# Mutations in an antibody Fv against a DNA polymerase beta domain protein

The target was the DNA polymerase beta domain protein region from Methanoplanus limicola.

Target sequence: MLNTAKKFSELIRLKFRDKIKDIIVFGSVARHEETEMSDIDILVITKISDFRLKHSIISEAFDMSIESGHYISVKVLDETEYQKKKYLSFFRNISADGIAV

Starting Fv, with heavy (H:) and light (L:) chains each numbered sequentially: VH: EVQLQESGPSLVKPSQTLSLTCSVTGDSITNDLWSWIRKFPGNKLEYMGYIYDESDRYYHPSLKSRISITRDTSKNQHYLQLSSVTTEDTATYYCANVEEGYWGEGTLVTVSA VL: DIVLTQSPATLSVTPGDSVSLSCRASQSVKPFVHWYQQKSHESPRLLIKYTRIRESGIPSRFSGSGSGTDFTLSINSVETEDFGMYFCQQNKKDPFTFGGGTKLEIK

A model of the two together, with the target as the first chain:
């Protein structure tokens, strides 16, 4: 599952290039607690504020989920929105346990 | 926790302008699709439009000539104005961020003479 | 406009039944189909986003599937709190649109 997340990161960085700030795996895969039924939880932080970019990233995650047989659950925030939200418990847990890819 | 609350008149006369406020707490209203949706009698939902920022707005084509969606980021509020209303504009109005699943409680606006 | 056609319009069931609600789009909208529940006197509640991703706090008996133009919300073992209206919504193309709804009611 971590290898699938790395493939997703490579695809996203290739396709969207310098618009991507960070890609972070979190949840059970990041804690090495995943099962065959686990989702692959990924946070994508973009450099620009563009919901059409967000939708394109979500569409790529959907396509790769079909191809890989694992559910890629992606959350996309621009850097500004991430800085405003990082104090929330959900994002603090990502900071604690997440794996940059 | 994110909360949205609509406020404004519950009764508006035909030909007047309907003005509603959405107050948001628990999140900033910048860099996202802050939206207005209305529900007509008979359970039909219409996505009226959104504001992303001052240069990126969307309005439903059927409303484009009479709708305005604006914001005040210092008050963390966004606003709906719908001009030249008729009885066909009677609906429950929601402010929302549909992709994040945040919805206000809704406010019934009746357009009647 | 992308038309979302929900069927059936009304679905009468007994608690414990498993059901599937259909949403068909007039054009391809994958994965940008979302499912809402709305009970009387309440705001819409997001259940499933992006075809199949269950929103936080939504019971595991709810699931979504589909691709292209055909989308399904499944409820495994309906509970009494599940009765109400269900809407699909697409946000792939402006104008964003809702389906006409399916009423899930007790038999």
């Amino acid at each position: 599952m971590l290898n699938t997340a790395k493939k997703f990161s490579e695809l996203i960085r290739l396709k969207f290039r310098d618009k991507i700030k960070d890609i972070i795996v979190f949840g059970s895969v990041a804690r090495h607690e995943e099962t065959e039924m686990s989702d692959i939880d990924i946070l994508v932080i973009t450099k620009i504020s563009d919901f059409r970019l967000k939708h394109s990233i979500i569409s790529e995650a959907f396509d790769m989920s079909i191809e890989s047989g694992h559910y890629i659950s992606v959350k996309v925030l621009d850097e500004t929105e991430y800085q405003k939200k990082k104090y929330l418990s959900f994002f603090r847990n990502i900071s604690a346990d997440g794996i940059a890819v | 926790e994110v909360q949205l609350q609509e406020s404004g008149p519950s009764l508006v006369k035909p030909s007047q302008t309907l003005s509603l406020t959405c107050s948001v707490t628990g999140d900033s209203i910048t860099n996202d699709l802050w939206s207005w949706i209305r529900k007509f009698p008979g359970n039909k939902l219409e996505y009226m439009g959104y504001i992303y920022d001052e240069s990126d707005r969307y309005y439903h084509p059927s409303l484009k000539s009479r709708i305005s969606i604006t914001r005040d980021t210092s008050k963390n509020q966004h606003y709906l104005q719908l001009s030249s209303v008729t009885t066909e504009d009677t609906a429950t109005y929601y402010c929302a961020n549909v992709e994040e699943g945040y919805w206000g409680e809704g406010t019934l606006v009746t357009v009647s003479a | 406009d992308i038309v979302l056609t929900q069927s059936p319009a009304t679905l009468s069931v007994t608690p414990g039944d498993s059901v599937s609600l259909s949403c068909r789009a007039s054009q391809s909208v994958k994965p940008f189909v979302h499912w809402y529940q709305q009970k009387s006197h309440e705001s819409p509640r997001l259940l499933i986003k992006y075809t199949r991703i269950r929103e936080s706090g939504i019971p595991s008996r709810f699931s979504g599937s589909g691709s292209g133009t055909d989308f399904t919300l499944s409820i495994n073992s309906v509970e009494t709190e599940d009765f109400g209206m269900y809407f699909c919504q697409q946000n792939k193309k402006d104008p964003f649109t809702f389906g006409g709804g399916t009423k899930l009611e007790i038999k």

All structures, and all gains, losses and unchanged results described here, were estimated by computation rather than measured.

Variant 1. Mutating H: aspartate 27 to asparagine together with L: phenylalanine 32 to tyrosine was predicted to be severely damaging. In the starting design, H:Asp27 in CDR-H1 formed a salt bridge with target Lys85, while L:Phe32 in CDR-L1 lay against target His55 and Ser59. The variant could not be placed reliably on the target. Either the lost charge or the added hydroxyl could have been responsible, and the starting design remained the parent.

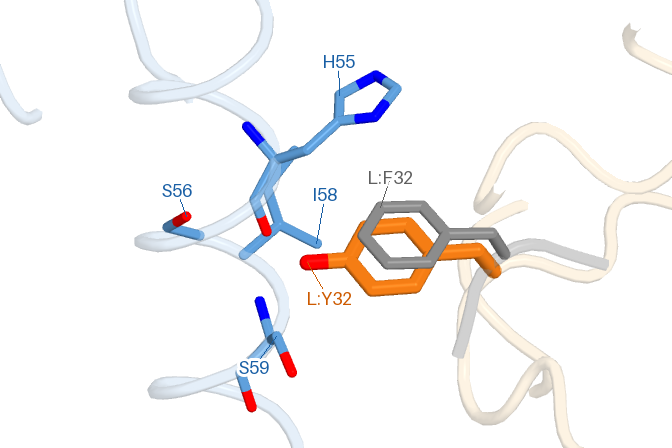
L: phenylalanine 32 to tyrosine, overlaid on the parent's pose near target His55, Ser56, Ile58 and Ser59, with the old side chain gray, the new one orange and target residues blue. Here and below, any dashes link polar atoms that lie close in one sampled model; the description keeps to bonds found in a majority of the models.

Variant 2. With H: asparagine 31 to arginine, the modelled interface improved. H:Asn31 in CDR-H1 had touched and hydrogen-bonded to target Ser49. Arginine kept those interactions, made similar ones with target Thr80 and formed a salt bridge with target Asp78. Its reach and positive charge probably suited this acidic patch well enough to outweigh a lost hydrogen bond between H:Thr30 and target Glu81. This variant became the parent.

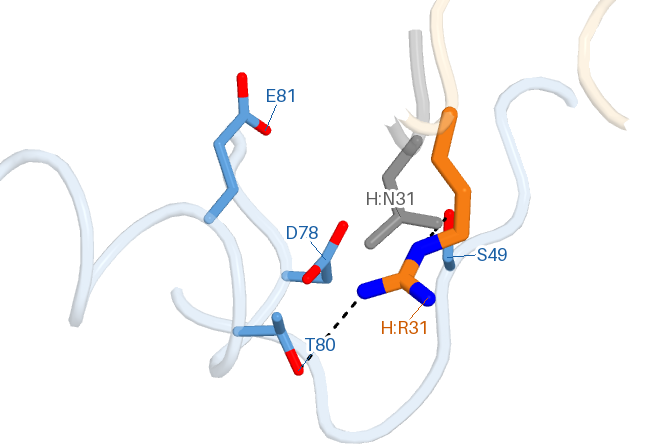
H: asparagine 31 to arginine, with target Ser49, Asp78, Thr80 and Glu81.

Variant 3. The mutation of L: isoleucine 53 to glutamate was superior by the score and was carried forward. L:Ile53 in CDR-L2 had made no lasting contact with the target, and glutamate only grazed target Tyr71 and Ser73. Such light contact did not explain the gain, although a polar side chain may have been more at home beside these hydroxyl-bearing residues.

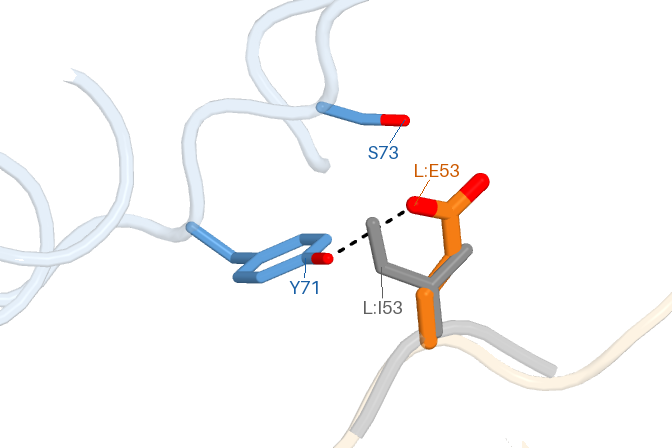
L: isoleucine 53 to glutamate, with target Tyr71 and Ser73.

Variant 4. Changing L: asparagine 91 to aspartate left the design far behind in the prediction, and the mutation was dropped. L:Asn91 in CDR-L3 had only brushed target His55, whereas aspartate sat firmly against it. Salt bridges appeared from L:Asp94 to target Arg52 and from H:Arg31 to target Asp78, the latter a contact that came and went between models. However, H:Asp56 lost its bridge to target Arg52, H:Tyr50 left target Phe51, and H:Glu99 no longer rested on target His55. The added charge seemed to disturb the surrounding contacts in this parent.

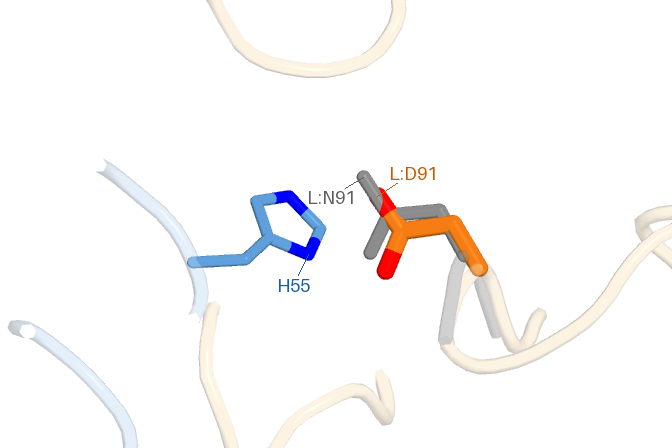
L: asparagine 91 to aspartate, with target His55.

Variant 5. The design carrying H: aspartate 53 to glutamate was predicted to bind worse and was not kept. H:Asp53 in CDR-H2 had no persistent partner, and the longer glutamate reached target Ser49 with a hydrogen bond. The H:Arg31 bridge to target Asp78 also appeared. Against that, H:Asp32 came close to the similarly charged target Glu81, and packing was lost between H:Glu99 and target His55 and between L:Thr51 and target Phe62. These costs apparently exceeded the gains.

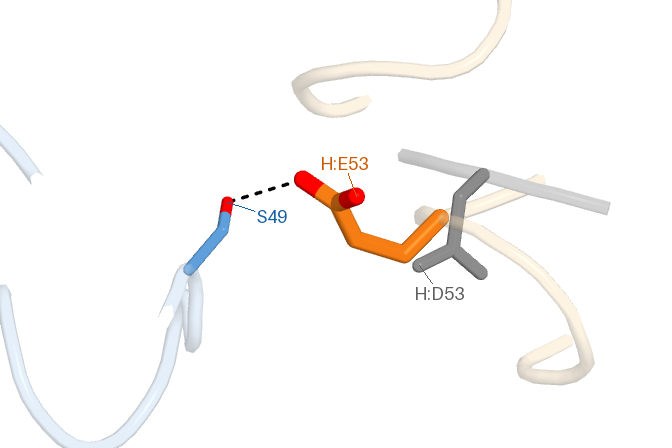
H: aspartate 53 to glutamate, with target Ser49.

Variant 6. On mutating L: phenylalanine 32 to tryptophan, the modelled interface deteriorated sharply. In the parent, L:Phe32 fitted against His55, Ile58 and Ser59 on a target helix. Tryptophan retained His55 and Ile58 but lost Ser59, suggesting that the larger ring system could not settle into the same space. Phenylalanine was retained.

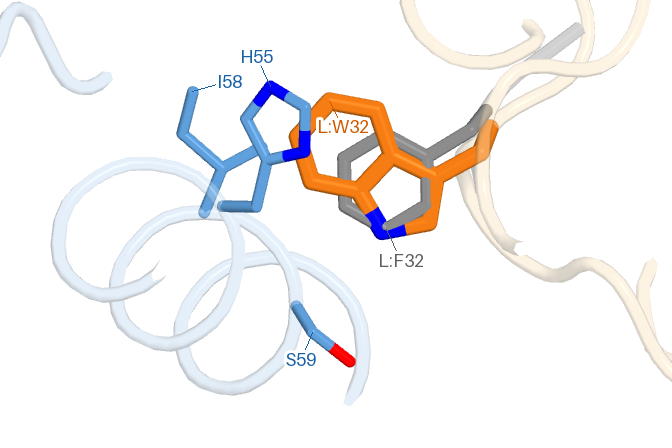
L: phenylalanine 32 to tryptophan, with target His55, Ile58 and Ser59.

Variant 7. Mutation of L: tyrosine 50 to phenylalanine was predicted to be tolerated, with essentially no change. Both rings at this CDR-L2 position rested on target Ile58, so the hydroxyl appeared to contribute little. With no advantage to carry forward, the parent kept its tyrosine.

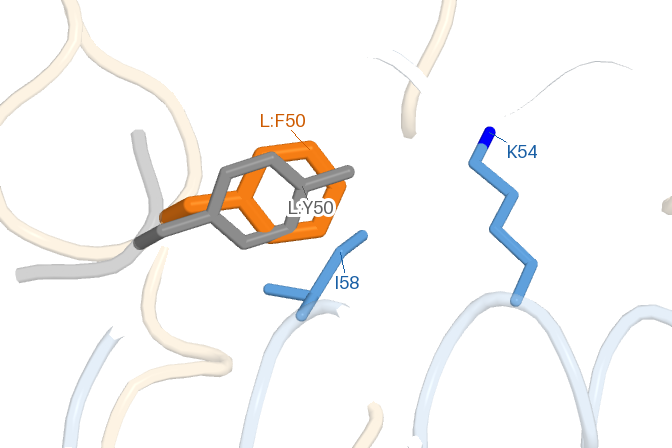
L: tyrosine 50 to phenylalanine, with target Lys54 and Ile58.

Variant 8. With H: glutamate 100 to proline, the design was inferior by the score and was set aside. H:Glu100 in CDR-H3 had been in marginal contact with target Lys54, and proline made no consistent contact. The Fv shifted, bringing H:Arg31 into fuller contact with target Ser49, Asp78 and Thr80. Meanwhile H:Tyr50 and H:Tyr52 came off target Phe51, and H:Tyr52 lost its hydrogen bond to target Ser49. Proline's constrained backbone may have reshaped the loop, and it also removed a negative charge near a lysine.

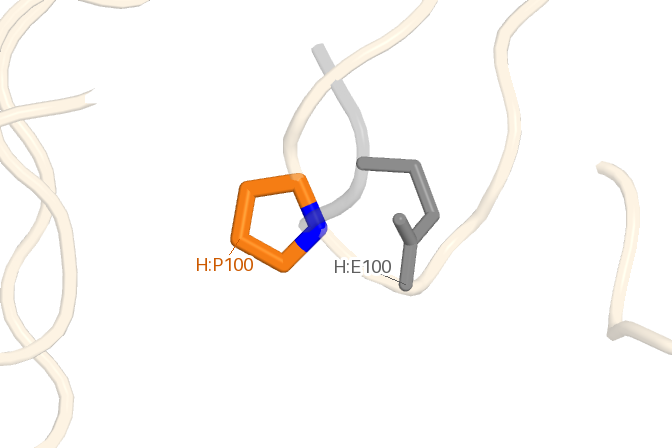
H: glutamate 100 to proline, with the parent overlaid on the variant's pose and no target residue near enough to be drawn.

Variant 9. The prediction put L: tyrosine 50 to methionine far behind the parent, which stayed unchanged. Tyrosine had covered target Ile58, but methionine gave no dependable model of the complex. Since phenylalanine had been tolerated, the position probably needed a flat, rigid ring, which a flexible hydrophobic chain could not replace.

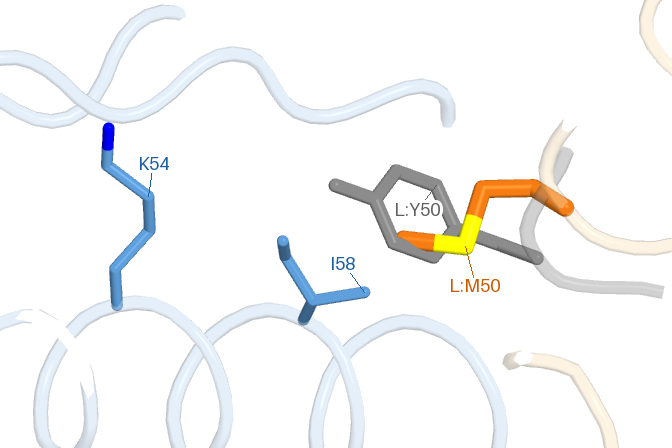
L: tyrosine 50 to methionine, with target Lys54 and Ile58.

Variant 10. Mutating H: tyrosine 50 to aspartate was predicted to be highly damaging and was rejected. H:Tyr50 in CDR-H2 had leaned on target Phe51, and the variant had no trustworthy bound arrangement. Putting a small charged group beside a hydrophobic ring was a plausible cause, though the tyrosine may also have supported the Fv's own structure.

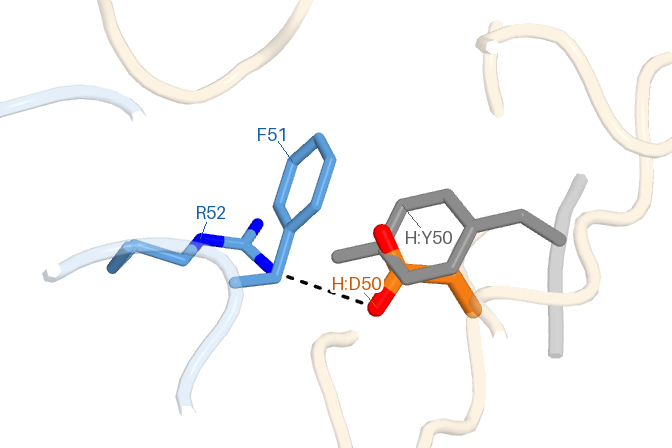
H: tyrosine 50 to aspartate, with target Phe51 and Arg52.

Variant 11. Combining H: aspartate 53 to glutamate with L: asparagine 91 to aspartate was predicted to weaken binding, and neither was adopted. As they had separately, H:Glu53 hydrogen-bonded to target Ser49 and L:Asp91 pressed on target His55, where the original residues had made little or no contact. The Fv moved, adding contacts from H:Arg31 to target Asp78 and Thr80 and from H:Glu99 to target Lys54. It gave up H:Tyr50 packing on target Phe51, along with hydrogen bonds from H:Tyr52 to target Ser49 and from H:Glu99 to target His55. Again, new contacts seemed to come at the expense of existing ones.

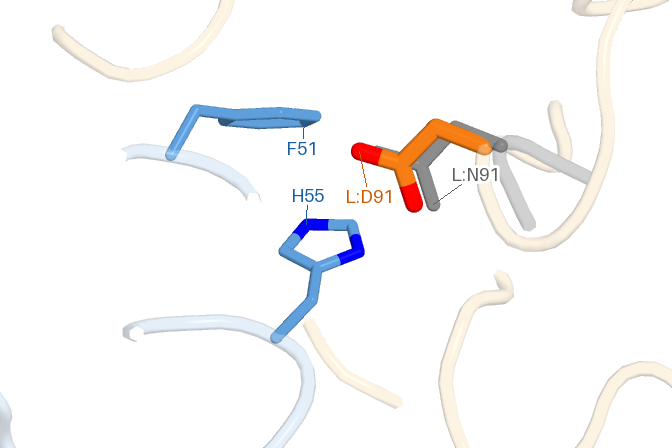
L: asparagine 91 to aspartate in the double mutant, with target Phe51 and His55.

Variant 12. The pair H: tyrosine 52 to aspartate and L: threonine 51 to alanine came out ahead in the prediction and gave the new parent. H:Tyr52 in CDR-H2 had packed and hydrogen-bonded along target Ser49, Asp50 and Phe51, whereas aspartate formed a salt bridge with target Arg52. In CDR-L2, alanine gave up the contact L:Thr51 had made with target Phe62. The Fv settled into a different position, gaining backbone hydrogen bonds between H:Gly26 and target Lys84 and between H:Asp32 and target Ser49, plus the H:Arg31 bridge to target Asp78. H:Tyr50 left target Phe51, and the bridges from H:Asp56 to target Arg52 and from H:Glu99 to target Lys54 disappeared. Smaller side chains may have allowed a better overall fit, but neither mutation was tested alone.

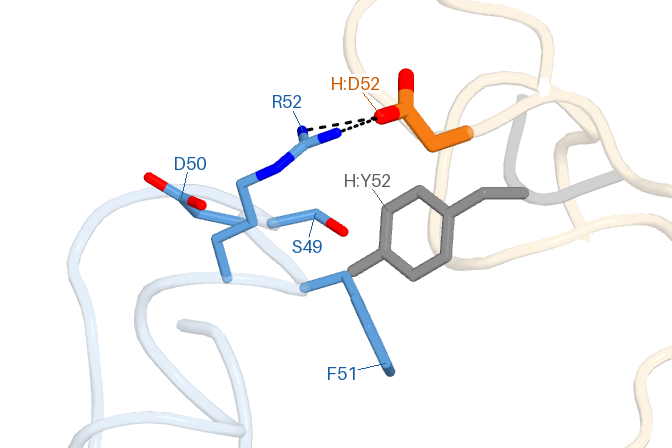
H: tyrosine 52 to aspartate, with target Ser49, Asp50, Phe51 and Arg52.

Variant 13. In this parent, L: asparagine 91 to aspartate was predicted to be neutral, so asparagine stayed. A backbone hydrogen bond between L:Asn91 and target His55 gave way to packing against the same residue. H:Glu99 regained its salt bridge with target Lys54, while H:Gly26 lost its bond to target Lys84. These changes appeared to cancel, and the contrast with variant 4 suggested that the cost of this charge depended on how the Fv sat.

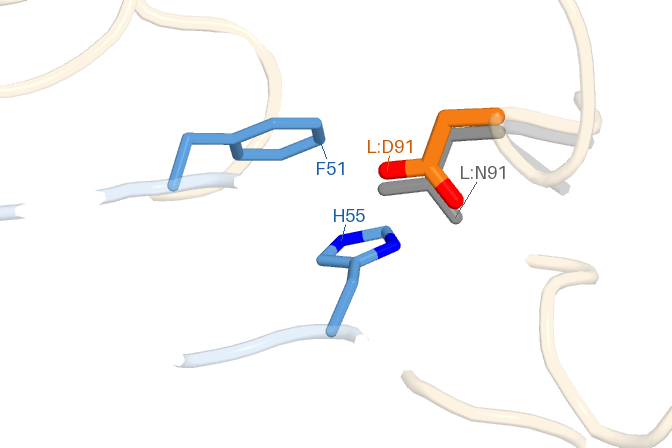
L: asparagine 91 to aspartate, with target Phe51 and His55.

Variant 14. Mutating L: proline 31 to serine along with L: phenylalanine 32 to tyrosine made the modelled interface deteriorate, and both were discarded. Serine touched target Phe62 as proline had. Tyrosine preserved the packing on target His55, Ile58 and Ser59 and added hydrogen bonds to the backbone of His55 and Ser59. Elsewhere, the backbone bonds of H:Gly26 to target Lys84 and H:Asp32 to target Ser49 were lost, as was L:Glu53 packing on target Tyr71. A looser CDR-L1 or the added hydroxyl could have displaced them, but the two effects could not be separated.

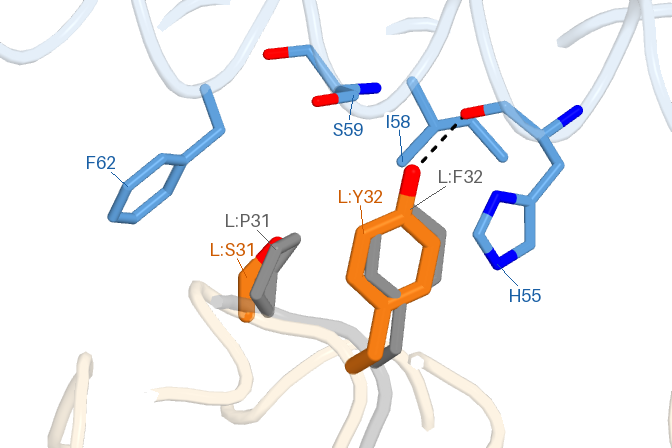
L: proline 31 to serine and L: phenylalanine 32 to tyrosine, with target His55, Ile58, Ser59 and Phe62.

Variant 15. With L: phenylalanine 96 to valine, the design was predicted to bind much worse, and the parent was retained. L:Phe96 in CDR-L3 had met the ring of target Phe51, whereas valine made no stable contact. H:Asp53 also lost contacts with target Ser49 and Asp50, and H:Gly26 with target Lys84. Valine was probably too short to maintain an aromatic contact that steadied the wider interface.

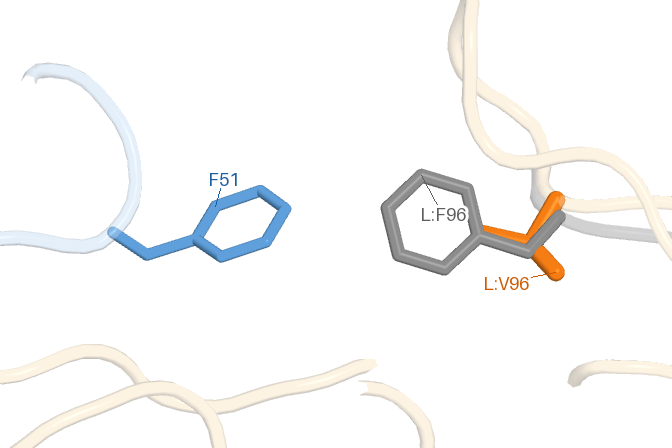
L: phenylalanine 96 to valine, with target Phe51.

Variant 16. The mutation of H: arginine 31 to isoleucine was far inferior by the score and was not carried forward. H:Arg31 had lain against target Ser49 and formed salt bridges with target Asp78 and Glu81, while isoleucine only skimmed Ser49 and Asp78. Contacts from H:Gly26 to target Lys84, H:Asp53 to target Asp50 and L:Lys30 to target Ser59 also vanished. Together with variant 2, this suggested that the site called for a long, positively charged side chain.

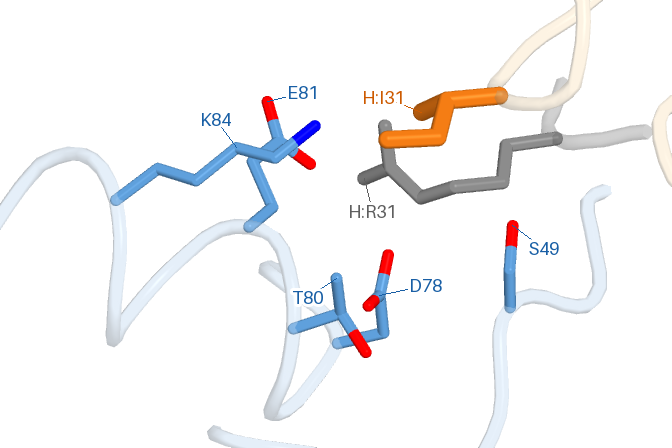
H: arginine 31 to isoleucine, with target Ser49, Asp78, Thr80, Glu81 and Lys84.

The best design overall was variant 12, which had a confidently modelled interface and was predicted to bind far better than the start. It carried H: asparagine 31 to arginine, H: tyrosine 52 to aspartate, L: threonine 51 to alanine and L: isoleucine 53 to glutamate.

Final sequence: VH: EVQLQESGPSLVKPSQTLSLTCSVTGDSITRDLWSWIRKFPGNKLEYMGYIDDESDRYYHPSLKSRISITRDTSKNQHYLQLSSVTTEDTATYYCANVEEGYWGEGTLVTVSA VL: DIVLTQSPATLSVTPGDSVSLSCRASQSVKPFVHWYQQKSHESPRLLIKYARERESGIPSRFSGSGSGTDFTLSINSVETEDFGMYFCQQNKKDPFTFGGGTKLEIK

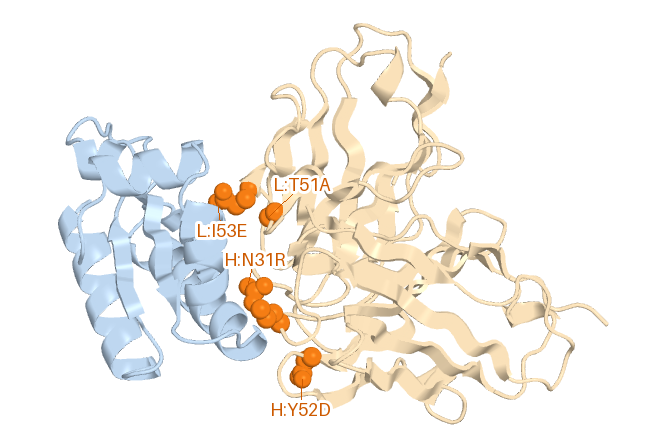
The whole final complex, with the target pale blue, the Fv pale orange and side chains differing from the start shown as orange spheres.

Against this target, the predictions favored aromatic packing on the helical face, flanked by complementary charges. That meant L:Phe96 on target Phe51, L:Phe32 on target His55, Ile58 and Ser59, and tyrosine or phenylalanine at L:50 on target Ile58. The best-supported charge was H:Arg31, facing target Asp78 and Glu81. L:Glu53 was also favored, and in the final model it hydrogen-bonded to target Tyr71 and Ser73. H:Asp52, opposite target Arg52, was supported only in combination with L:Ala51.

The predictions disfavored replacing the light-chain rings with nonaromatic side chains, enlarging L:Phe32, and introducing isoleucine at H:31, aspartate at H:50 or proline at H:100. Glutamate at H:53 was unfavorable in the parent tested, and aspartate at L:91 was neutral at best. An added local contact was a poor guide to predicted binding when established contacts elsewhere were lost with it.